# Designing a minibinder against Dialister thioredoxin

The target is thioredoxin from Dialister, a member of a family of small proteins that reduce disulfide bonds. The site combines the region around an exposed tryptophan with a nearby helix and loop, where hydrophobic and acidic side chains mingle.

Target sequence: MIQPIKGVEKVNEVISGGNVIIGVSAPWCGYCRRLRPILEKISEEIDVPIYGLNFDEDQAVAEKYEVDTIPTLLFFRDGKPVDSIVGYGNVGYSELMEFVNKNNVK

Starting binder, 85 residues: SEEEYLAEAEEEDEDEDYVSPEMFMEFVNRQFAYLKSKGITEGEELRFLKRVIRRIIERNEGKKPTERQFNLIWRLYRRVLRAAQ

Modelled complex:
Amino acid sequence: MIQPIKGVEKVNEVISGGNVIIGVSAPWCGYCRRLRPILEKISEEIDVPIYGLNFDEDQAVAEKYEVDTIPTLLFFRDGKPVDSIVGYGNVGYSELMEFVNKNNVK
Amino acid sequence: SEEEYLAEAEEEDEDEDYVSPEMFMEFVNRQFAYLKSKGITEGEELRFLKRVIRRIIERNEGKKPTERQFNLIWRLYRRVLRAAQ
């Protein structure tokens, strides 16, 4: 289940330890809406928490992590960004699982 | 060019039932509120953004906006932020 978060302080809190994914989206984004059910399924299958961030309500977070395109998944390890994937086009379950698996190391 | 931006943004990719004129205006208002909070009230990039928004509203004639129109405004908005730094 993808939990919504808002604000730099909450983002800093949830990314502080371990592997964490933040999905950056907006309600007006068609690719984001199509990707959401795939992400919900993946969140039930992996041990990495996935949080959702509203792009147009959290300008400071988008600025900090240089998110210029949505949907974008940011992968964090111990508070540091380590990878990202832009979910435009035909990015689906297989591509997202590859992204998770290559980054979900201990 | 401005006309190329406007024409490209009017194209729909798919059925976009999830967008509305109200959602578009809230999106625009949030961007201007953020710019105001940063003291960004002047500049060529800001004037261009405002003109493009006005043109989109005029060209839509009350119809729902497209996702591409949201993306265009977002890109121009980001230029305003970068130009102010």
């Amino acid at each position: 289940m993808i939990q919504p978060i808002k604000g730099v302080e909450k983002v800093n809190e949830v990314i502080s330890g371990g592997n964490v994914i933040i999905g950056v989206s907006a309600p007006w984004c068609g690719y984001c809406r199509r990707l959401r059910p795939i992400l919900e399924k993946i969140s039930e299958e992996i041990d990495v928490p996935i949080y959702g961030l509203n792009f147009d309500e959290d300008q400071a977070v988008a600025e900090k992590y240089e998110v210029d395109t949505i949907p974008t998944l940011l992968f964090f390890r111990d508070g540091k960004p380590v990878d990202s994937i832009v979910g435009y086009g035909n990015v689906g379950y297989s591509e997202l699982m590859e992204f998770v698996n290559k980054n979900n190391v201990k | 060019s401005e006309e190329e931006y406007l024409a490209e943004a009017e194209e729909e990719d798919e059925d976009e039932d999830y967008v509305s004129p109200e959602m578009f205006m809230e999106f625009v208002n949030r961007q201007f509120a953020y710019l105001k909070s940063k003291g960004i009230t002047e500049g060529e990039e800001l004037r261009f953004l405002k003109r493009v928004i006005r043109r989109i509203i005029e060209r839509n004639e009350g119809k729902k906006p497209t996702e591409r129109q949201f993306n265009l405004i977002w890109r121009l908005y980001r230029r305003v932020l970068r130009a102010a730094q």

The binder initially meets the target through a loop near its N terminus and through helices 2 and 4. Each step mutates the best design so far, called the template. Every structure and binding outcome here comes from computation, not experiment.

Step 1. Binding to the target after E14D+R30P+Y77F is predicted to be reduced. In the template, loop residue E14 pairs with target R34, R30 in helix 2 pairs with target D56, and Y77 in helix 4 hydrogen-bonds to target Q59. The variant cannot be placed reliably. Proline removes a charge and may distort the helix, while phenylalanine lacks tyrosine's hydroxyl, so several causes are plausible.

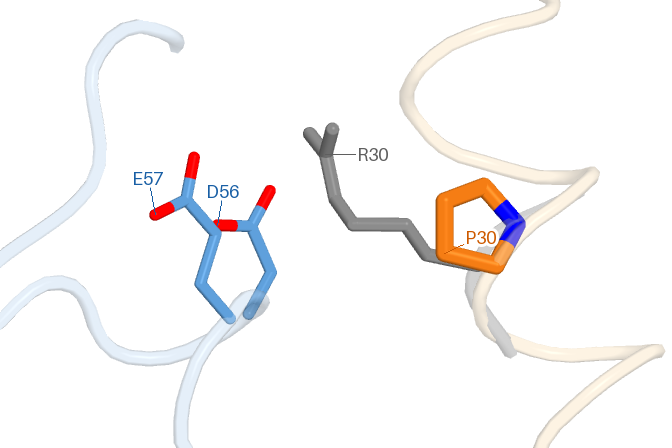
R30P laid onto the template's pose, with the old side chain gray, the new one orange, and target D56 and E57 blue. Each close-up shows one of several predicted models, with close polar atoms joined by dashes; the discussion ignores those that don't recur across predictions.

Step 2. Introducing E67D+N71Q+W74R into the binder lowers its predicted affinity. All three sit in helix 4, where E67 meets target C29 and G30, N71 touches target W28, and W74 rests against target F55 and Q59. No dependable binding arrangement emerges for the variant. A charge beside the hydrophobic F55 ring is one suspect.

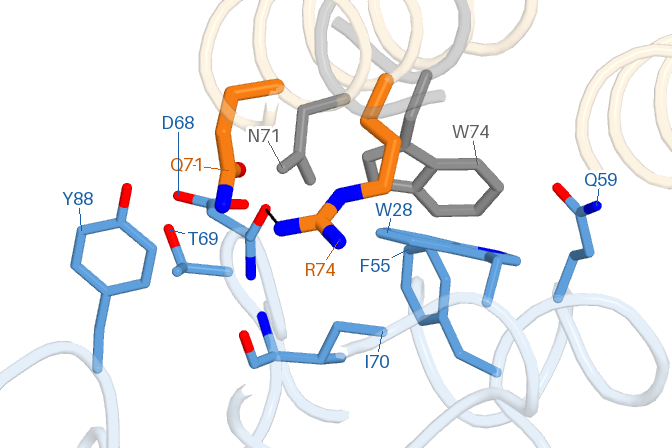
W74R and N71Q near target W28, F55, Q59 and I70.

Step 3. The Y18W+Y34F+F70M variant's computed affinity sinks below the template's. Beforehand, loop residue Y18 lies against target G30 and R33, Y34 in helix 2 hydrogen-bonds to target E63, and F70 in helix 4 touches target W28. Phenylalanine cannot make that hydrogen bond, which may matter, but the variant's placement is too uncertain to read new contacts.

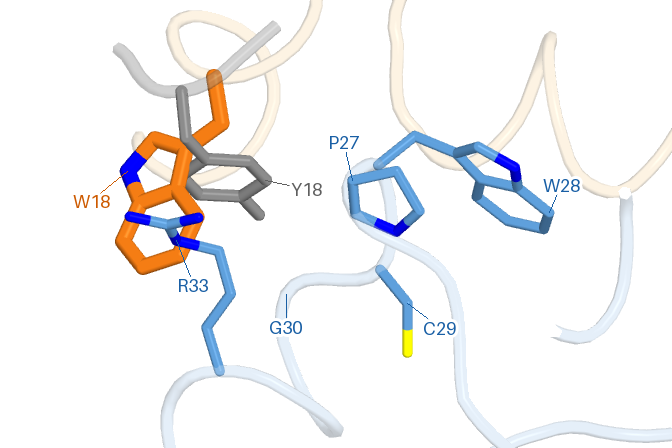
Y18W overlaid on the template's pose, near target W28, G30 and R33.

Step 4. Against the target, E14W+W74Y+R78H makes for an essentially unchanged binder in the prediction. The binder shifts, and Y74 keeps target F55 while reaching the target's V67–I70 loop. W14 and H78 give up salt bridges to target R34 and D68 but still touch those residues, and binder R82 now pairs with D68. Gains may offset losses, and the starting design remains the template.

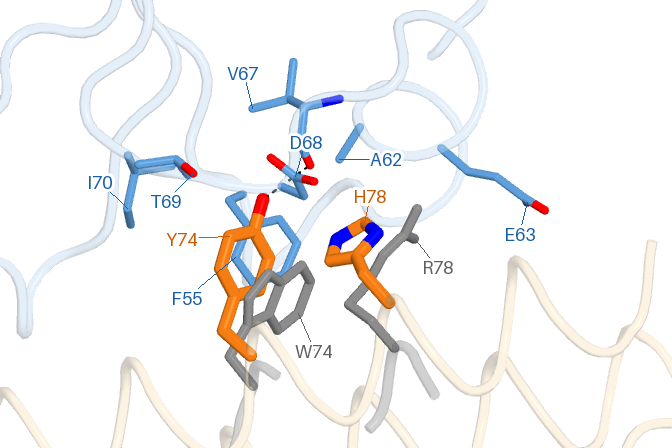
W74Y and R78H beside target F55, V67, D68, T69 and I70.

Step 5. Engineered into the template, P65F+E67D+W74L tightens modelled binding. The binder repositions, with L74 nestled among target F55, D68, T69 and I70, and D67 hydrogen-bonded to the backbone of target G30 and Y31. Binder D17 replaces E14 as the partner of target R34, while loop residue F65 makes no lasting contact. Leucine may fit this partly hydrophobic patch better than bulky tryptophan, though its effect is not isolated. All three mutations carry forward.

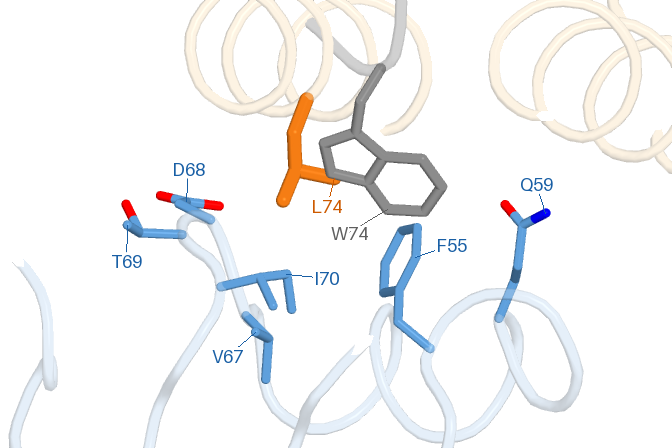
W74L among target F55, Q59, D68, T69 and I70.

Step 6. Predicted binding after M23E+F65P+F70L is reduced. Position 23 in helix 2 and position 70 both still touch target W28, and position 65 stays off the interface. Placing a glutamate against the largely nonpolar indole ring could be costly, since charged groups prefer water, but the other mutations may contribute.

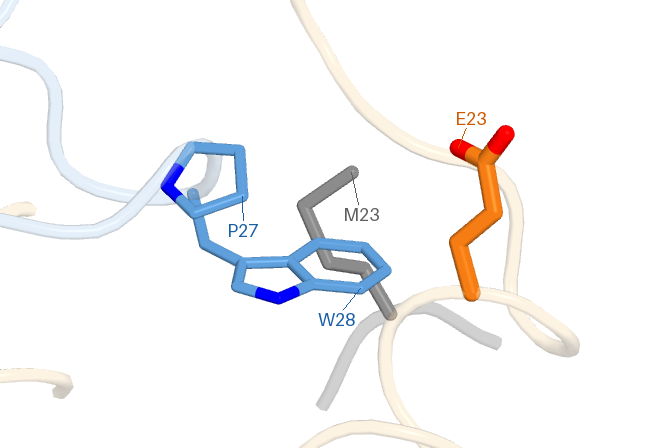
M23E next to target P27 and W28.

Step 7. Introducing S20P leaves the binder's expected affinity about where it was. Neither serine nor proline at this loop position touches the target consistently, which probably explains the indifference. The template keeps its serine.

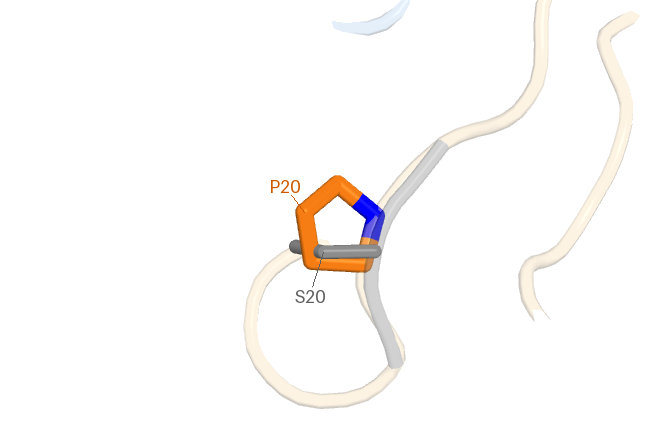
S20P, with no target residue near enough to show.

Step 8. The D67L+R68W+L81Y variant's affinity is predicted to fall below the template's. In helix 4, L67 and W68 lie against target Y88, and Y81 touches target E63 as leucine did. The hydrogen bonds from position 67 to the target backbone disappear, as does the bond from binder Y34 to target E63. The added bulk apparently fails to repay the lost polar contacts.

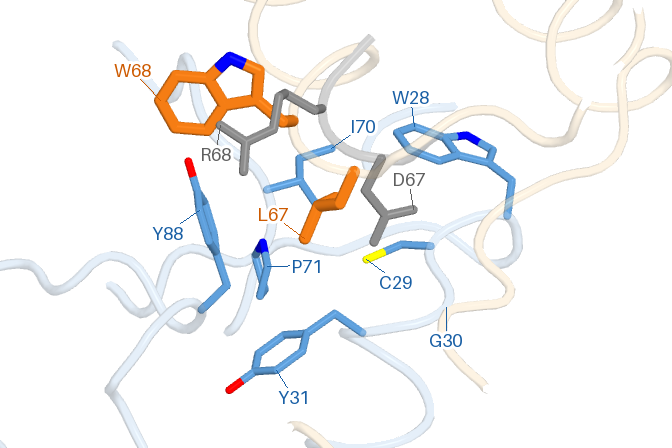
D67L and R68W near target C29, G30, Y31 and Y88.

Step 9. Against the target, D13V+D67M+F70M makes for a better predicted binder. Loop residue 13 loses its hydrogen bond to target Y31. M67 also gives up its bonds to the target backbone, but keeps target C29 and Y31 and adds W28, which M70 touches too. Flexible methionines may mould around the indole well enough to outweigh those losses. This variant becomes the template, including F70M, which fared differently with other partners in step 3.

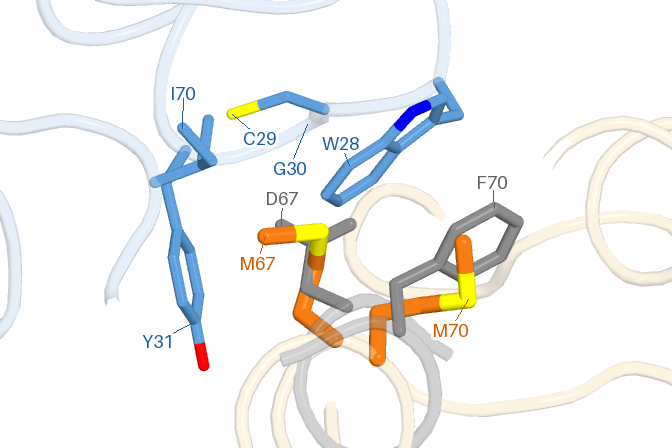
D67M and F70M around target W28, C29 and Y31.

Step 10. Engineered into the template, the M23V mutation tightens computed binding. Valine touches target W28 as methionine did. Farther along helix 2, R30 trades a backbone hydrogen bond with target Q59 for a salt bridge to target D56, and binder Q31 now bonds to Q59. The gain belongs to this single mutation, perhaps because a shorter side chain lets the helix settle more favorably. V23 joins the template.

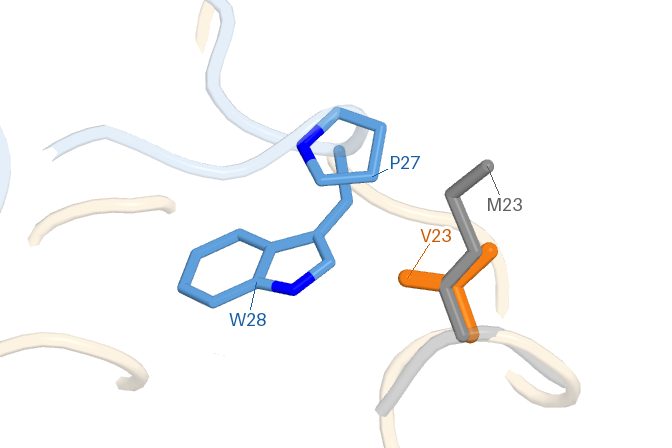
M23V beside target P27 and W28.

Step 11. Binding after D17Y+Y34H+M67F is predicted to be greatly reduced. In the binder's loop, Y17 replaces the salt bridge to target R34 with a hydrogen bond and packing. H34 retains target Q59 but no longer reaches A60 or E63, while F67 has the same neighbors as methionine. The lost charge pair and E63 hydrogen bond are likely costs, although the rigid ring at 67 could also fit poorly.

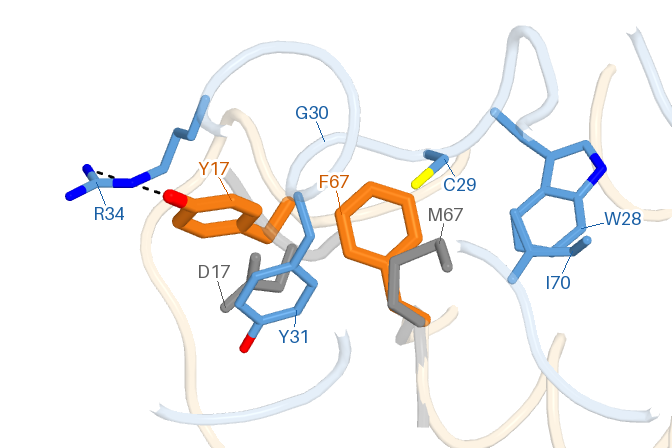
M67F and D17Y near target W28, C29, Y31 and R34.

Step 12. Introducing V23M+M70F+Y77R lowers the binder's modelled affinity. The restored M23 and F70 still touch target W28, and R77 keeps a hydrogen bond to target Q59. However, binder Q31 loses its hold on target F55 and Q59. Undoing step 10 plausibly explains some of the decline, so arginine at 77 cannot be judged separately.

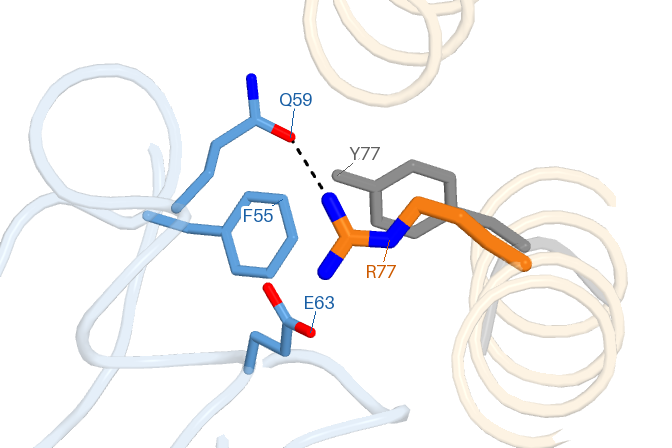
Y77R with target F55, Q59 and E63.

Step 13. The L74K variant's predicted affinity sinks far below the template's. Leucine sits between target F55 and the D68–I70 stretch, whereas the lysine variant has no trustworthy bound position. Nearby acidic D68 might seem to invite a positive charge, but burying one between F55 and I70 is probably too costly. This single mutation supports the suspicion about arginine in step 2.

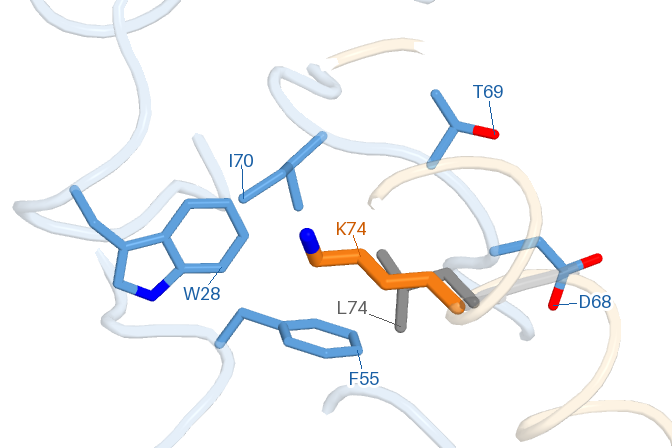
L74K amid target F55, D68, T69 and I70.

Step 14. Against the target, V23L+R78K+L81Y makes for a much worse binder by prediction. R78 in helix 4 lies along target E66, V67 and D68; K78 bonds to the V67 backbone and pairs with target E63. Meanwhile, binder Y34 and K38 lose their bonds to E63, so the new salt bridge may displace useful ones. L23 and Y81 keep their target partners, W28 and E63, but their extra bulk could also interfere.

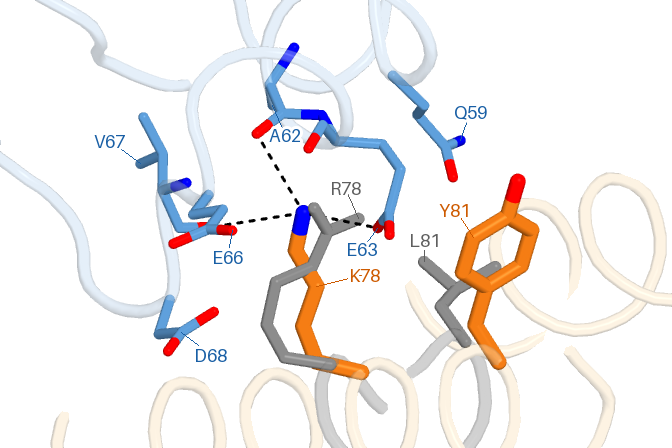
R78K and L81Y near target E63, E66, V67 and D68.

Step 15. Engineered into the template, the R75M mutation roughly preserves predicted binding. Arginine in helix 4 rests on target D68, which methionine only grazes, while binder E12 and E14 pick up contacts with target Y31 and R34. The arginine contact seems either minor or compensated. The template stays as it is.

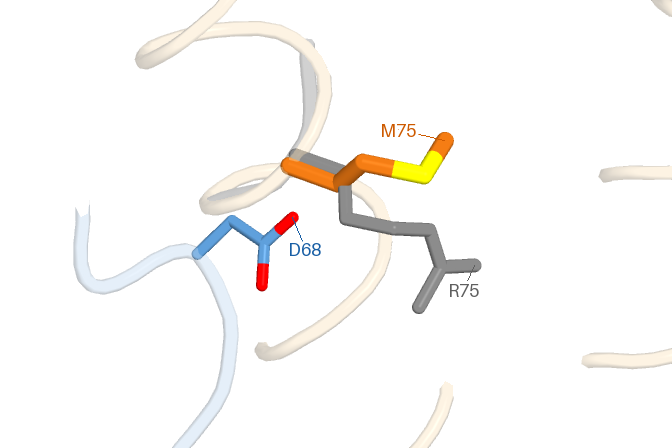
R75M beside target D68.

Step 16. Computed binding after V19I+N71S+R75P is sharply reduced. Loop residue I19 still meets target W28. N71 touches target T69 and hydrogen-bonds to the backbone of target I70, but the shorter serine does neither. P75 only brushes target D68. Since step 15 tolerates a similar loss at 75, the likelier causes are proline disturbing helix 4 and the missing asparagine bond.

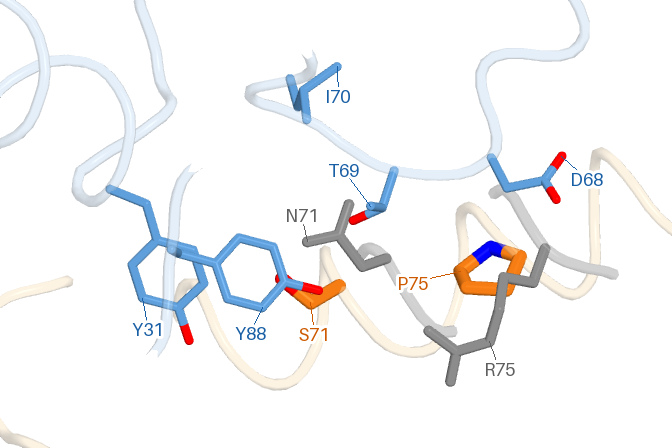
N71S and R75P near target Y31, D68, T69 and I70.

Step 17. Introducing V19Q+R30N+M67D greatly lowers the binder's expected affinity. Q19 and D67 both gain hydrogen bonds to the target backbone, but position 67 leaves target W28 and N30 loses the salt bridge to target D56. Binder Q31 also lets go of target F55 and Q59. Aspartate at 67 served in an earlier template, so the large drop may reflect combined losses around W28 and along helix 2.

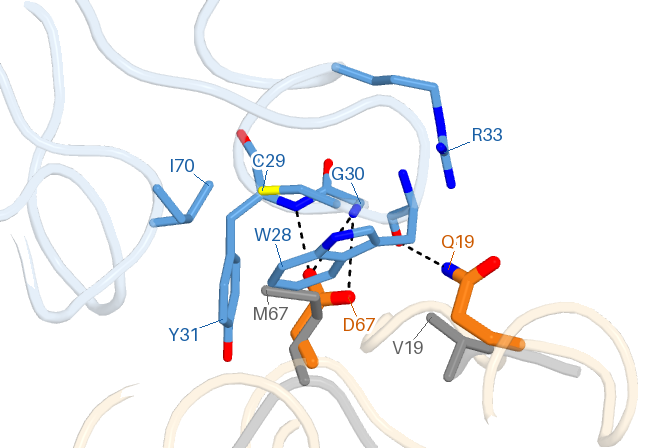
M67D and V19Q around target W28, C29, G30 and Y31.

The best design is the template from step 10, predicted to bind far better than the start. It carries D13V+M23V+P65F+E67M+F70M+W74L.

Final sequence: SEEEYLAEAEEEVEDEDYVSPEVFMEFVNRQFAYLKSKGITEGEELRFLKRVIRRIIERNEGKKFTMRQMNLILRLYRRVLRAAQ

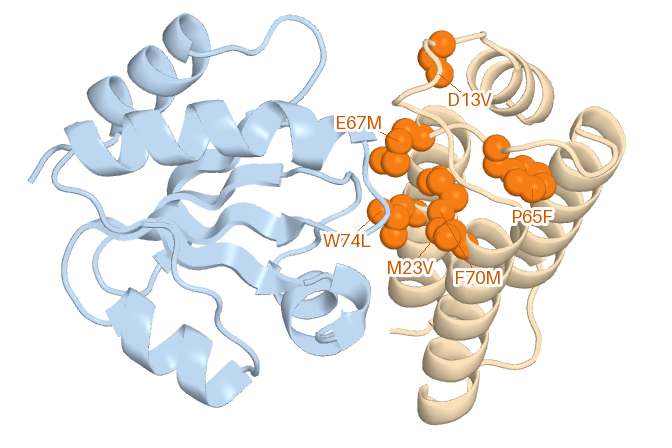
The final complex, with the target pale blue, the binder pale orange, and side chains that differ from the start as orange spheres.

The predictions favor a nonpolar surround for target W28, supplied by binder V19, V23, F27, M67 and M70, with compact valine preferred to methionine at 23. They also favor an uncharged side chain at binder position 74, between target F55 and I70, with leucine in the best design. Single mutations support the preferences at 23 and 74; the others are inferred from grouped mutations and contacts.

Around this core, the favored design matches the target's polar groups. Acidic binder residues E16 and D17 pair with target R34, and basic R30 pairs with target D56. Binder Q31 and Y77 hydrogen-bond to target Q59, while Y34 and K38 engage target E63. Binder N71 bonds to the backbone of target I70, and the long R78 side chain lies along the target's E66–D68 stretch. Binder positions 20 and 75 allow some variation.

The predictions disfavor a positive charge at binder position 74, and they caution against proline in the contacting helices, polar replacements around target W28, and changes that separate binder Y34 from target E63. A new hydrogen bond or salt bridge needs to be weighed against the packing and pairing it displaces.